A helical minibinder against a bacterial NIPSNAP family protein

The target is a bacterial protein of the NIPSNAP family. Its site combines a mostly helical surface, where nonpolar side chains lie among glutamates, with a neighbouring aromatic pocket bordered by strands and charged residues.

Target sequence: MYQLRIYKVNPEKREAFHDRFKNHAMRIMQKYEFSMVAMWESFTEHDLEFIYILDWPDIETMKIQWEAFLADQEWIDIKKKMDLDIGEPVLQVTDRILNPIEYSPISTIQVP

Starting design, a minibinder of 88 residues: NLTEEEEEEAIRRFRKILKKLRKAAKKAEESGDIKELMEIIVEGLKLMKKIEKHKGLSKRLKKILKEFRKLVREIFKKVIGDSDNYYP

Structure prediction before any mutation:
Amino acid sequence: MYQLRIYKVNPEKREAFHDRFKNHAMRIMQKYEFSMVAMWESFTEHDLEFIYILDWPDIETMKIQWEAFLADQEWIDIKKKMDLDIGEPVLQVTDRILNPIEYSPISTIQVP
Amino acid sequence: NLTEEEEEEAIRRFRKILKKLRKAAKKAEESGDIKELMEIIVEGLKLMKKIEKHKGLSKRLKKILKEFRKLVREIFKKVIGDSDNYYP
Repeated sequence: MYQLRIYKVNPEKREAFHDRFKNHAMRIMQKYEFSMVAMWESFTEHDLEFIYILDWPDIETMKIQWEAFLADQEWIDIKKKMDLDIGEPVLQVTDRILNPIEYSPISTIQVP
Repeated sequence: NLTEEEEEEAIRRFRKILKKLRKAAKKAEESGDIKELMEIIVEGLKLMKKIEKHKGLSKRLKKILKEFRKLVREIFKKVIGDSDNYYP
């Protein structure tokens, strides 16, 4: 199963968001065994969106790994510092569970 | 598929992890320090991921993986508390 994540990002904090995600979130997600599939950026008239897909074996595994990630002291400290320095760049999170569809050109994703 | 020997070792390893988690959760409840608890959770997550790469897991393996996930969820609820923010 896949998890679609859509962040509405404050455009004025775009660089700080990407620095945090690239330099910290990715590494800490790997520590807790997250499987990142892909990441995209999308611009709308009023919004900057950051979009990514995670691969999970099941919903219960997803829940415990997310809880572990969010409880990580290094991550807590990184988010706290950025919020104090410039404010939190992520304004809204949309979350979707995606199930593969057989007739899709890509029904399961293999990451080298 | 795991061999019978690999399966038995994985089960022994998870039983040890479950025992360590229960002890570490009690210590964390008393001290407020979750460092050791988080290290054991990481150990369990790494082993679970290694096992879940194999197809056709036995009922015994599926059961002990379920016990691990359930225990971790209970520990978070009791010791760490719920998180209301699911984002990096």

The binder's second and third helices lie across target Tyr32, Ile64, Ala68 and Ala71, while its C-terminal tail reaches the pocket. Every structure and outcome here is a computed prediction, and none is an experimental measurement. Each trial makes substitutions in the current lead, the best binder so far.

The first trial combines p.Arg69Phe, p.Arg73Ser and p.Tyr86Asp. On helix 3, Arg69 lies against target Glu60, Thr61 and Ile64, and Arg73 forms a salt bridge with target Glu67. In the tail, Tyr86 touches target Arg5 and Leu70. Predicted affinity decreases. Asp86 pairs with target Lys79 but loses a backbone hydrogen bond to target Arg5, Ser73 makes no lasting contact, and the new phenylalanine reaches only target Ile64. The reduced contact along helix 3 may outweigh the new ion pair.

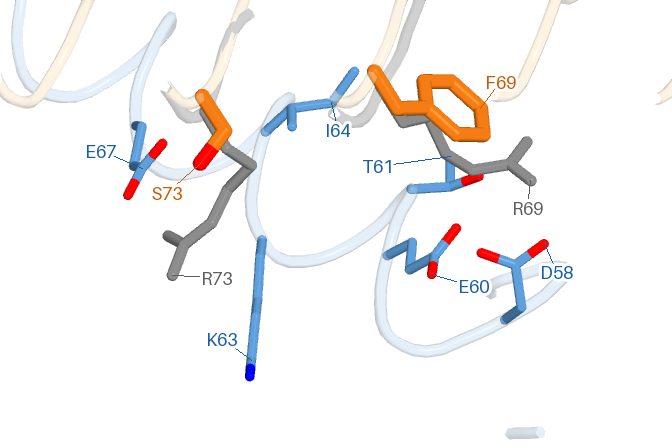
Substitutions p.Arg69Phe and p.Arg73Ser near target Glu60, Ile64 and Glu67, with old side chains gray, new ones orange and target residues blue. In every panel, a dashed line is a polar contact in that particular model; the text counts only contacts that most of the models share.

Next come p.Arg73Lys, p.Phe76Glu and p.Ile80Met, at helix 3 positions that together cover target Lys63, Ile64, Glu67, Ala68 and Ala71. The variant falls far behind in the prediction and cannot be placed reliably. A plausible cause is the exchange of a nonpolar ring for a carboxylate beside target Glu67, although that change is not tested alone.

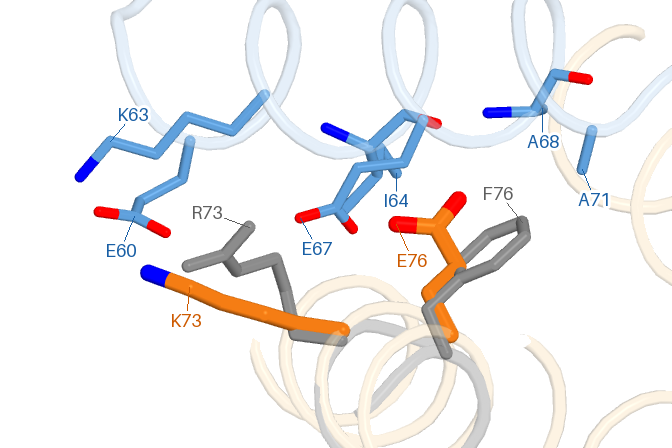
Substitutions p.Phe76Glu and p.Arg73Lys, overlaid on the earlier pose, near target Glu67 and Ala68.

The third trial makes p.Phe76Tyr, p.Tyr86Phe and p.Pro88Leu. Phe76 rests on target Glu67 and Ala68, Tyr86 meets target Arg5 and Leu70, and Pro88 sits in the pocket among target Tyr7, Phe21, Trp66 and Trp75. The modelled interface deteriorates sharply, leaving no dependable pose. The cost of burying a hydroxyl at position 76, or the loss of proline's rigidity, could be responsible.

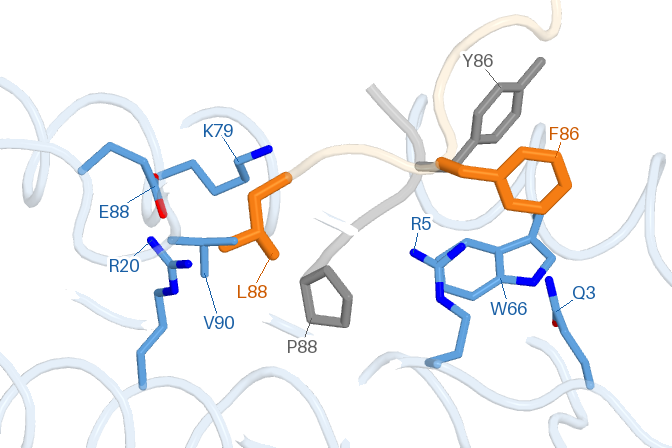
Substitutions p.Pro88Leu and p.Tyr86Phe, overlaid on the earlier pose, near target Arg5, Arg20 and Trp66.

In the fourth trial, p.Met38Trp and p.Val42Asp accompany p.Phe76Tyr. Met38 and Val42, on helix 2, both touch target Tyr32, and Met38 shares target Ala68 with Phe76. This design underperforms badly in silico, and its position on the target is uncertain. Added bulk, charge and polarity may all be unwelcome on this largely nonpolar patch.

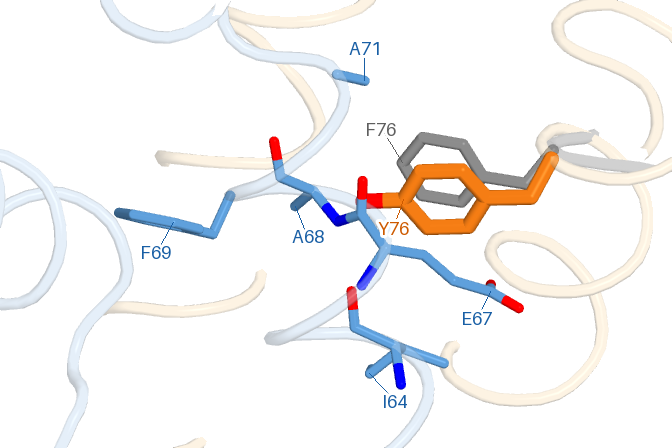
Substitution p.Phe76Tyr, overlaid on the earlier pose, near target Glu67, Ala68 and Ala71.

The fifth trial brings p.Ile34Val, p.Phe68Leu and p.Arg69Ala. Ile34 and Phe68 only graze target Ala71 and Ile64, respectively, whereas Arg69 spans target Glu60, Thr61 and Ile64. Predicted affinity decreases steeply. Val34 and Leu68 have no stable partners on the target, and Ala69 scarcely reaches it. Removing most of the arginine side chain is the likeliest cause, though all three residues shrink.

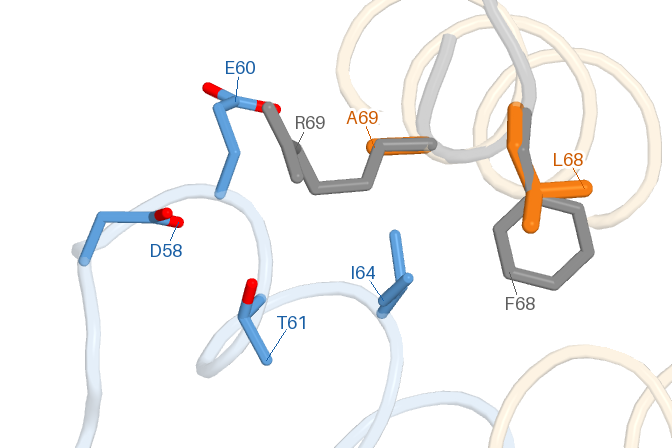
Substitutions p.Arg69Ala and p.Phe68Leu beside target Glu60, Thr61 and Ile64.

The sixth trial tests p.Leu45Val, p.Glu52Gln and p.Ser83Ile. On helix 2, Leu45 contacts target Tyr32, Ile64 and Gln65, and Glu52 lies on target Pro57, near the like charge of target Asp58. The loop residue Ser83 has no regular partner. The variant comes out behind in the prediction. Gln52 gains a hydrogen bond to target Thr61 and Ile83 finds target Glu67, Leu70 and Ala71, but Val45 loses target Tyr32 and Ile64. Valine may be too short here, and it is also a poorer helix former.

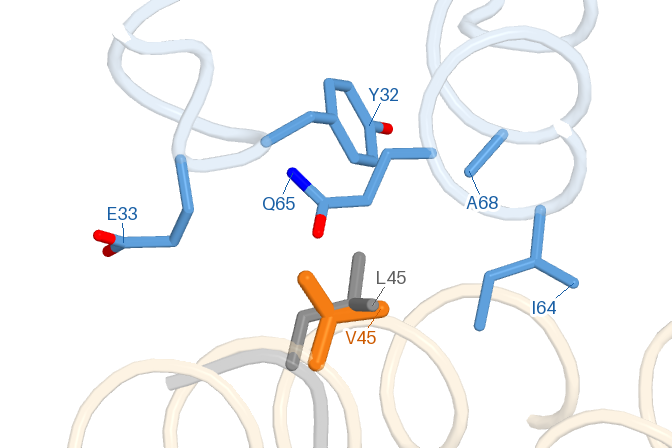
Substitution p.Leu45Val among target Tyr32, Glu33, Ile64 and Gln65.

The seventh trial applies p.Lys27Arg, p.Tyr86Asp and p.Tyr87Asp to the starting design. Lys27, on helix 1, makes no sustained contact. Tyr86 meets target Arg5 and Leu70, and Tyr87 lies against target Tyr7, Lys79, Glu88, Val90 and Val93. Predicted affinity increases, and this variant becomes the current lead. Asp86 forms a salt bridge with target Arg5 and Asp87 with target Lys79, each keeping its backbone hydrogen bond. These pairings probably outweigh repulsion from target Asp95 and Glu88. Asp86 pairs differently in the first trial, so its role seems to depend on the accompanying substitutions.

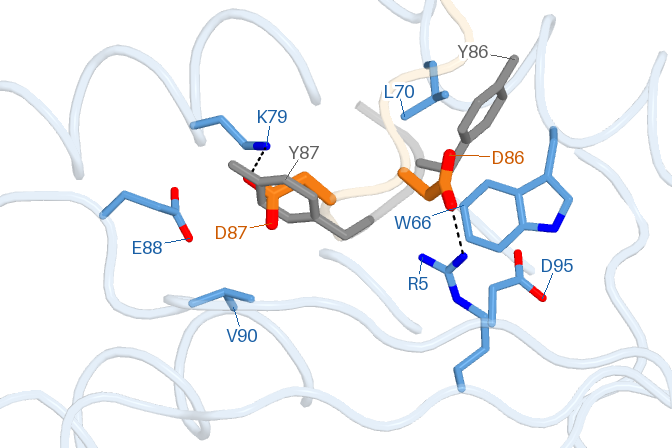
Substitutions p.Tyr87Asp and p.Tyr86Asp near target Arg5, Lys79, Glu88 and Asp95.

The eighth trial introduces p.Leu45Ile, p.Asp87Leu and p.Pro88Arg. Beforehand, Leu45 touches target Tyr32, Ile64 and Gln65, Asp87 pairs with target Lys79, and Pro88 occupies the pocket. Predicted affinity is essentially unchanged, so the current lead stays. Ile45 retains target Tyr32, while Arg88 settles outside the pocket on target Val90 and Val93. Leu87 cannot form a salt bridge, but its backbone bonds to target Arg5. The tail apparently trades one arrangement for a comparable one.

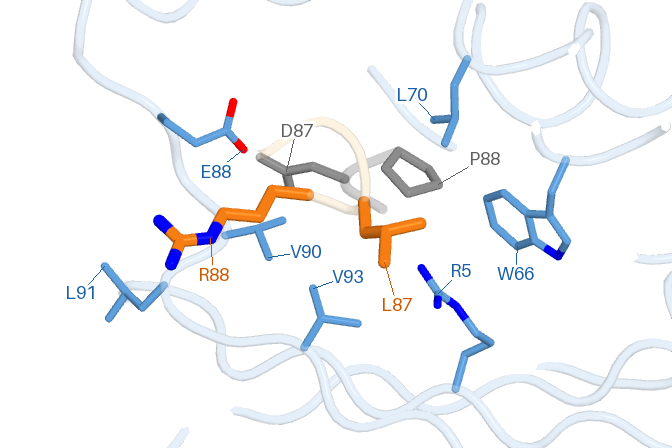
Substitutions p.Pro88Arg and p.Asp87Leu near target Arg5, Val90 and Val93, with the old binder overlaid on the new pose.

The ninth trial joins p.Glu52Leu, p.Arg73Ser and p.Pro88Arg. Glu52 sits near target Asp58, Arg73 pairs with target Glu67 but lies close to target Lys63, and Pro88 is in the pocket. The variant outperforms the current lead in silico and replaces it. Leu52 rests on target Pro57, and Ser73 only brushes the surface. Arg88 lies along target Glu88, Val90 and Val93, hydrogen bonding to the backbone of that Val90, while Asp87 switches its salt bridge to target Arg5 and Asp86 largely disengages. Relief of charge repulsion on the helices and the rearranged tail may both contribute.

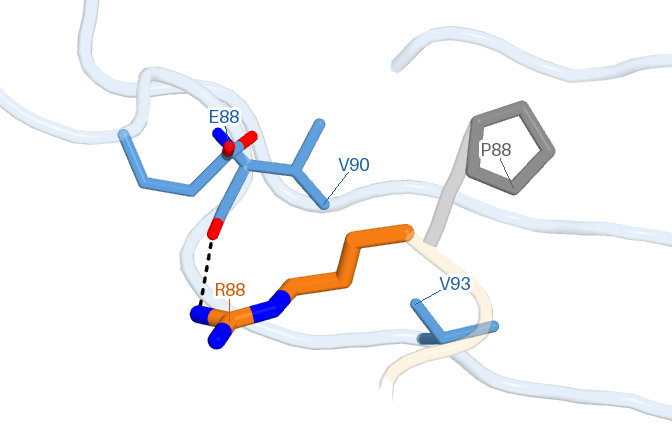
Substitution p.Pro88Arg near target Glu88, Val90 and Val93, with the old binder overlaid on the new pose.

In the tenth trial, p.Arg69Met, p.Asp87Leu and p.Arg88Gln replace residues that touch target Glu60, Arg5 and Val90, respectively. The modelled interface deteriorates. Met69 keeps only target Ile64, Leu87 moves to target Val93, and Gln88 meets target Tyr7 and Lys79. Each substitution removes a charge from beside an opposite one, which plausibly explains the decline.

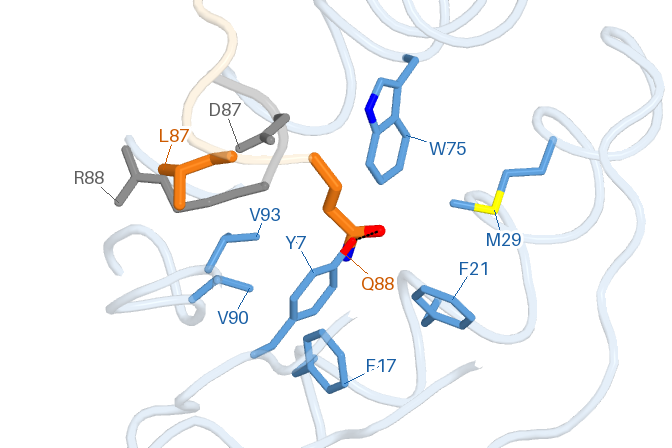
Substitutions p.Arg88Gln and p.Asp87Leu near target Tyr7, Trp75, Val90 and Val93.

The eleventh trial adds aromatic rings through p.Met38Phe, p.Asp86Trp and p.Arg88Trp. Met38 covers target Tyr32, Ala68 and Ala71, Asp86 skims target Leu70 and Lys79, and Arg88 holds target Val90. Predicted affinity decreases greatly. Trp88 enters the pocket and Trp86 meets target Met62 and Trp66, but Asp87 loses its salt bridge to target Arg5, and Phe38 misses target Ala68. The extra aromatic contact does not seem to repay these losses.

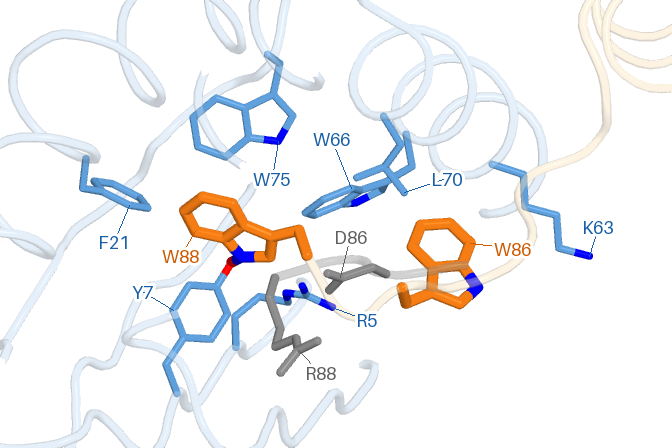
Substitutions p.Arg88Trp and p.Asp86Trp near target Arg5, Tyr7, Trp66 and Trp75.

The twelfth trial uses p.Val42Trp, p.Met48Ser and p.Arg88Gln. Val42 sits against target Lys31 and Tyr32, Met48 lightly contacts target Thr61, Ile64 and Gln65, and Arg88 lies along target Val90. The design comes out far behind in the prediction, with no trustworthy pose from which to read contacts. Gln88 still allows a defined complex in the tenth trial, so suspicion falls on the bulk of Trp42 or a weakening of helix 2 by Ser48.

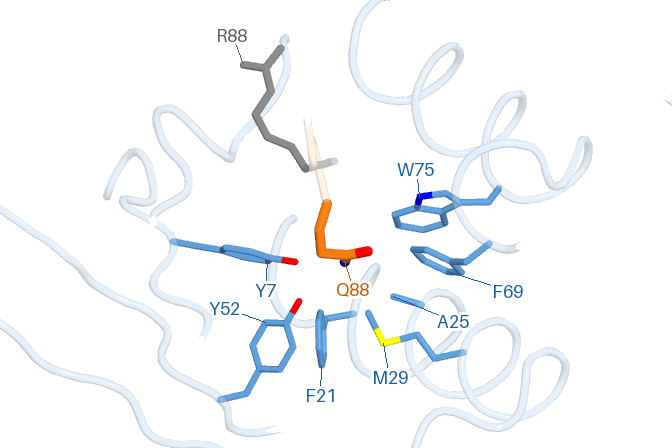
Substitution p.Arg88Gln with target Tyr7, Phe21 and Trp75.

The thirteenth trial makes p.Ser73Arg, p.Phe76Leu and p.Asp87Glu. Ser73 grazes target Ile64 and Glu67, Phe76 covers target Glu67, Ala68 and Ala71, and Asp87 pairs with target Arg5. The variant draws roughly level in silico and is not carried forward. Glu87 preserves the ion pair, and Leu76 keeps target Glu67 and Ala68, suggesting that both are adequate replacements. Arg73 forms salt bridges with target Glu60 and Glu67, perhaps offset by its closeness to target Lys63.

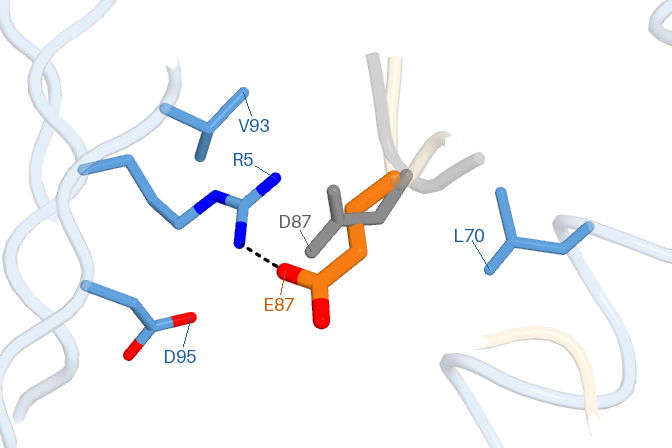
Substitution p.Asp87Glu beside target Arg5, Leu70 and Asp95.

The fourteenth trial combines p.Lys46Asn, p.Val72Ile and p.Phe76Ile. Lys46 leans on target Glu33, Val72 on target Ile64, and Phe76 on target Glu67, Ala68 and Ala71. A large decrease in predicted affinity follows. Asn46 hydrogen bonds to target Glu33, Ile72 keeps its partner, and Ile76 gives up only target Ala71. These modest changes in contact do not explain the result.

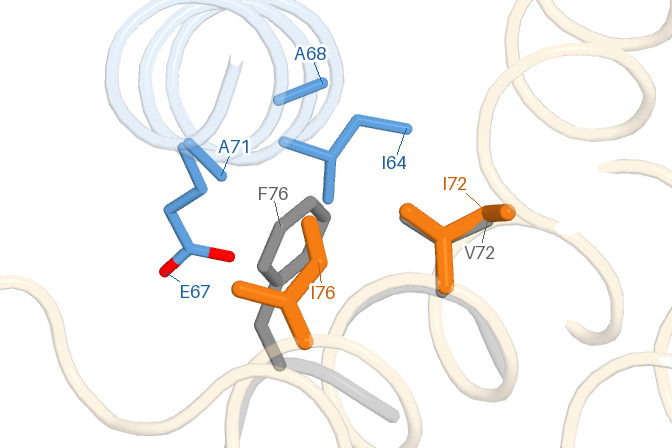
Substitutions p.Phe76Ile and p.Val72Ile beside target Ile64, Glu67, Ala68 and Ala71.

The fifteenth trial brings p.Leu52Ala, p.Ser73Ala and p.Phe76His. Leu52 contacts target Pro57, Ser73 is marginal, and Phe76 lies over target Ala68 and its neighbours. The modelled interface deteriorates severely, and no reliable placement emerges. As with glutamate and tyrosine, a polar group at position 76 may be costly to bury, though shortening Leu52 could also matter.

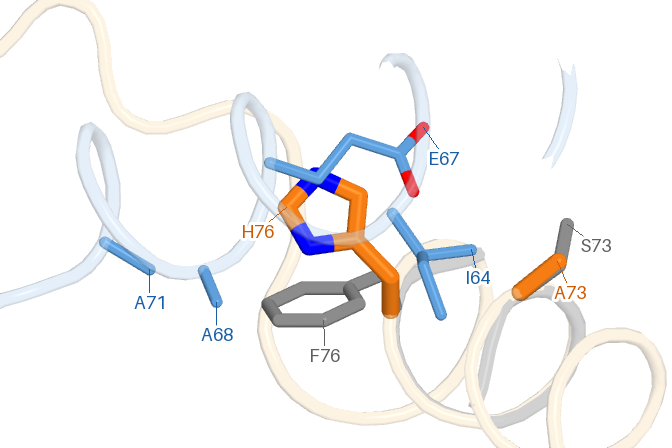
Substitutions p.Phe76His and p.Ser73Ala, overlaid on the earlier pose, near target Ile64, Glu67 and Ala68.

The sixteenth trial tests p.Leu45Ile, p.Arg69Tyr and p.Phe76Ile, at positions touching target Tyr32, Glu60 and Ala68, respectively. Predicted affinity holds about steady, and the current lead is retained. Each new side chain keeps the partner just named, although binder Lys49 loses its polar bonds to target Glu33 and Ser35. Tyr69 stays against target Glu60, unlike phenylalanine, alanine or methionine, which may be why it is tolerated. Ile76 is also accommodated, pointing to Asn46 or Ile72 as the difficulty in the fourteenth trial.

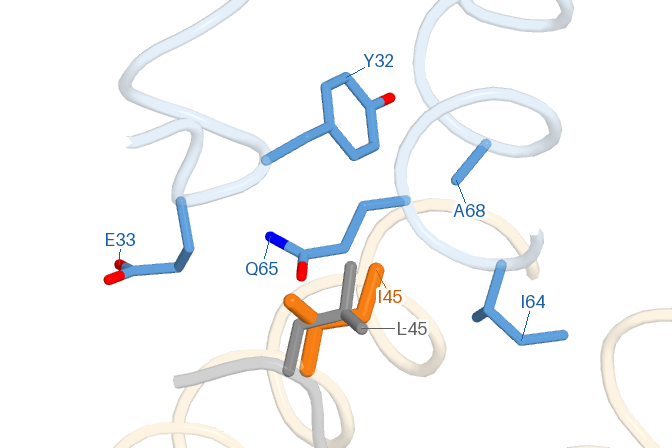
Substitution p.Leu45Ile among target Tyr32, Glu33 and Gln65.

The best design is that of the ninth trial, carrying p.Lys27Arg, p.Glu52Leu, p.Arg73Ser, p.Tyr86Asp, p.Tyr87Asp and p.Pro88Arg. It comes out far ahead of the start in the prediction, with a confidently modelled interface.

Final sequence: NLTEEEEEEAIRRFRKILKKLRKAAKRAEESGDIKELMEIIVEGLKLMKKILKHKGLSKRLKKILKEFRKLVSEIFKKVIGDSDNDDR

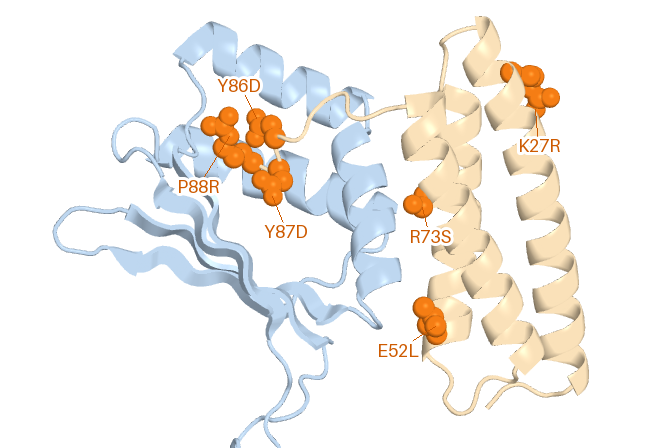
The final complex, with the target pale blue, the binder pale orange and side chains that differ from the start as orange spheres.

Because substitutions always arrive in groups, preferences at single positions remain inferences. The predictions favor a nonpolar binder face of Met38, Val42, Leu45, Val72 and Phe76 over target Tyr32, Ile64, Ala68 and Ala71, extended by Leu52 against target Pro57. Isoleucine appears acceptable at binder position 45, and leucine or sometimes isoleucine at 76. Position 69 does best with a long, polar-tipped side chain reaching target Glu60 and Ile64, whereas a salt bridge from 73 seems dispensable. In the tail, the predictions favor an acid at 87 for target Arg5 and arginine at 88 along target Glu88 and Val90. They disfavor designs with polar groups at binder position 76, aromatic rings at 38, an acid or a bulky ring at 42, or tryptophans in the tail, even when one reaches the aromatic pocket.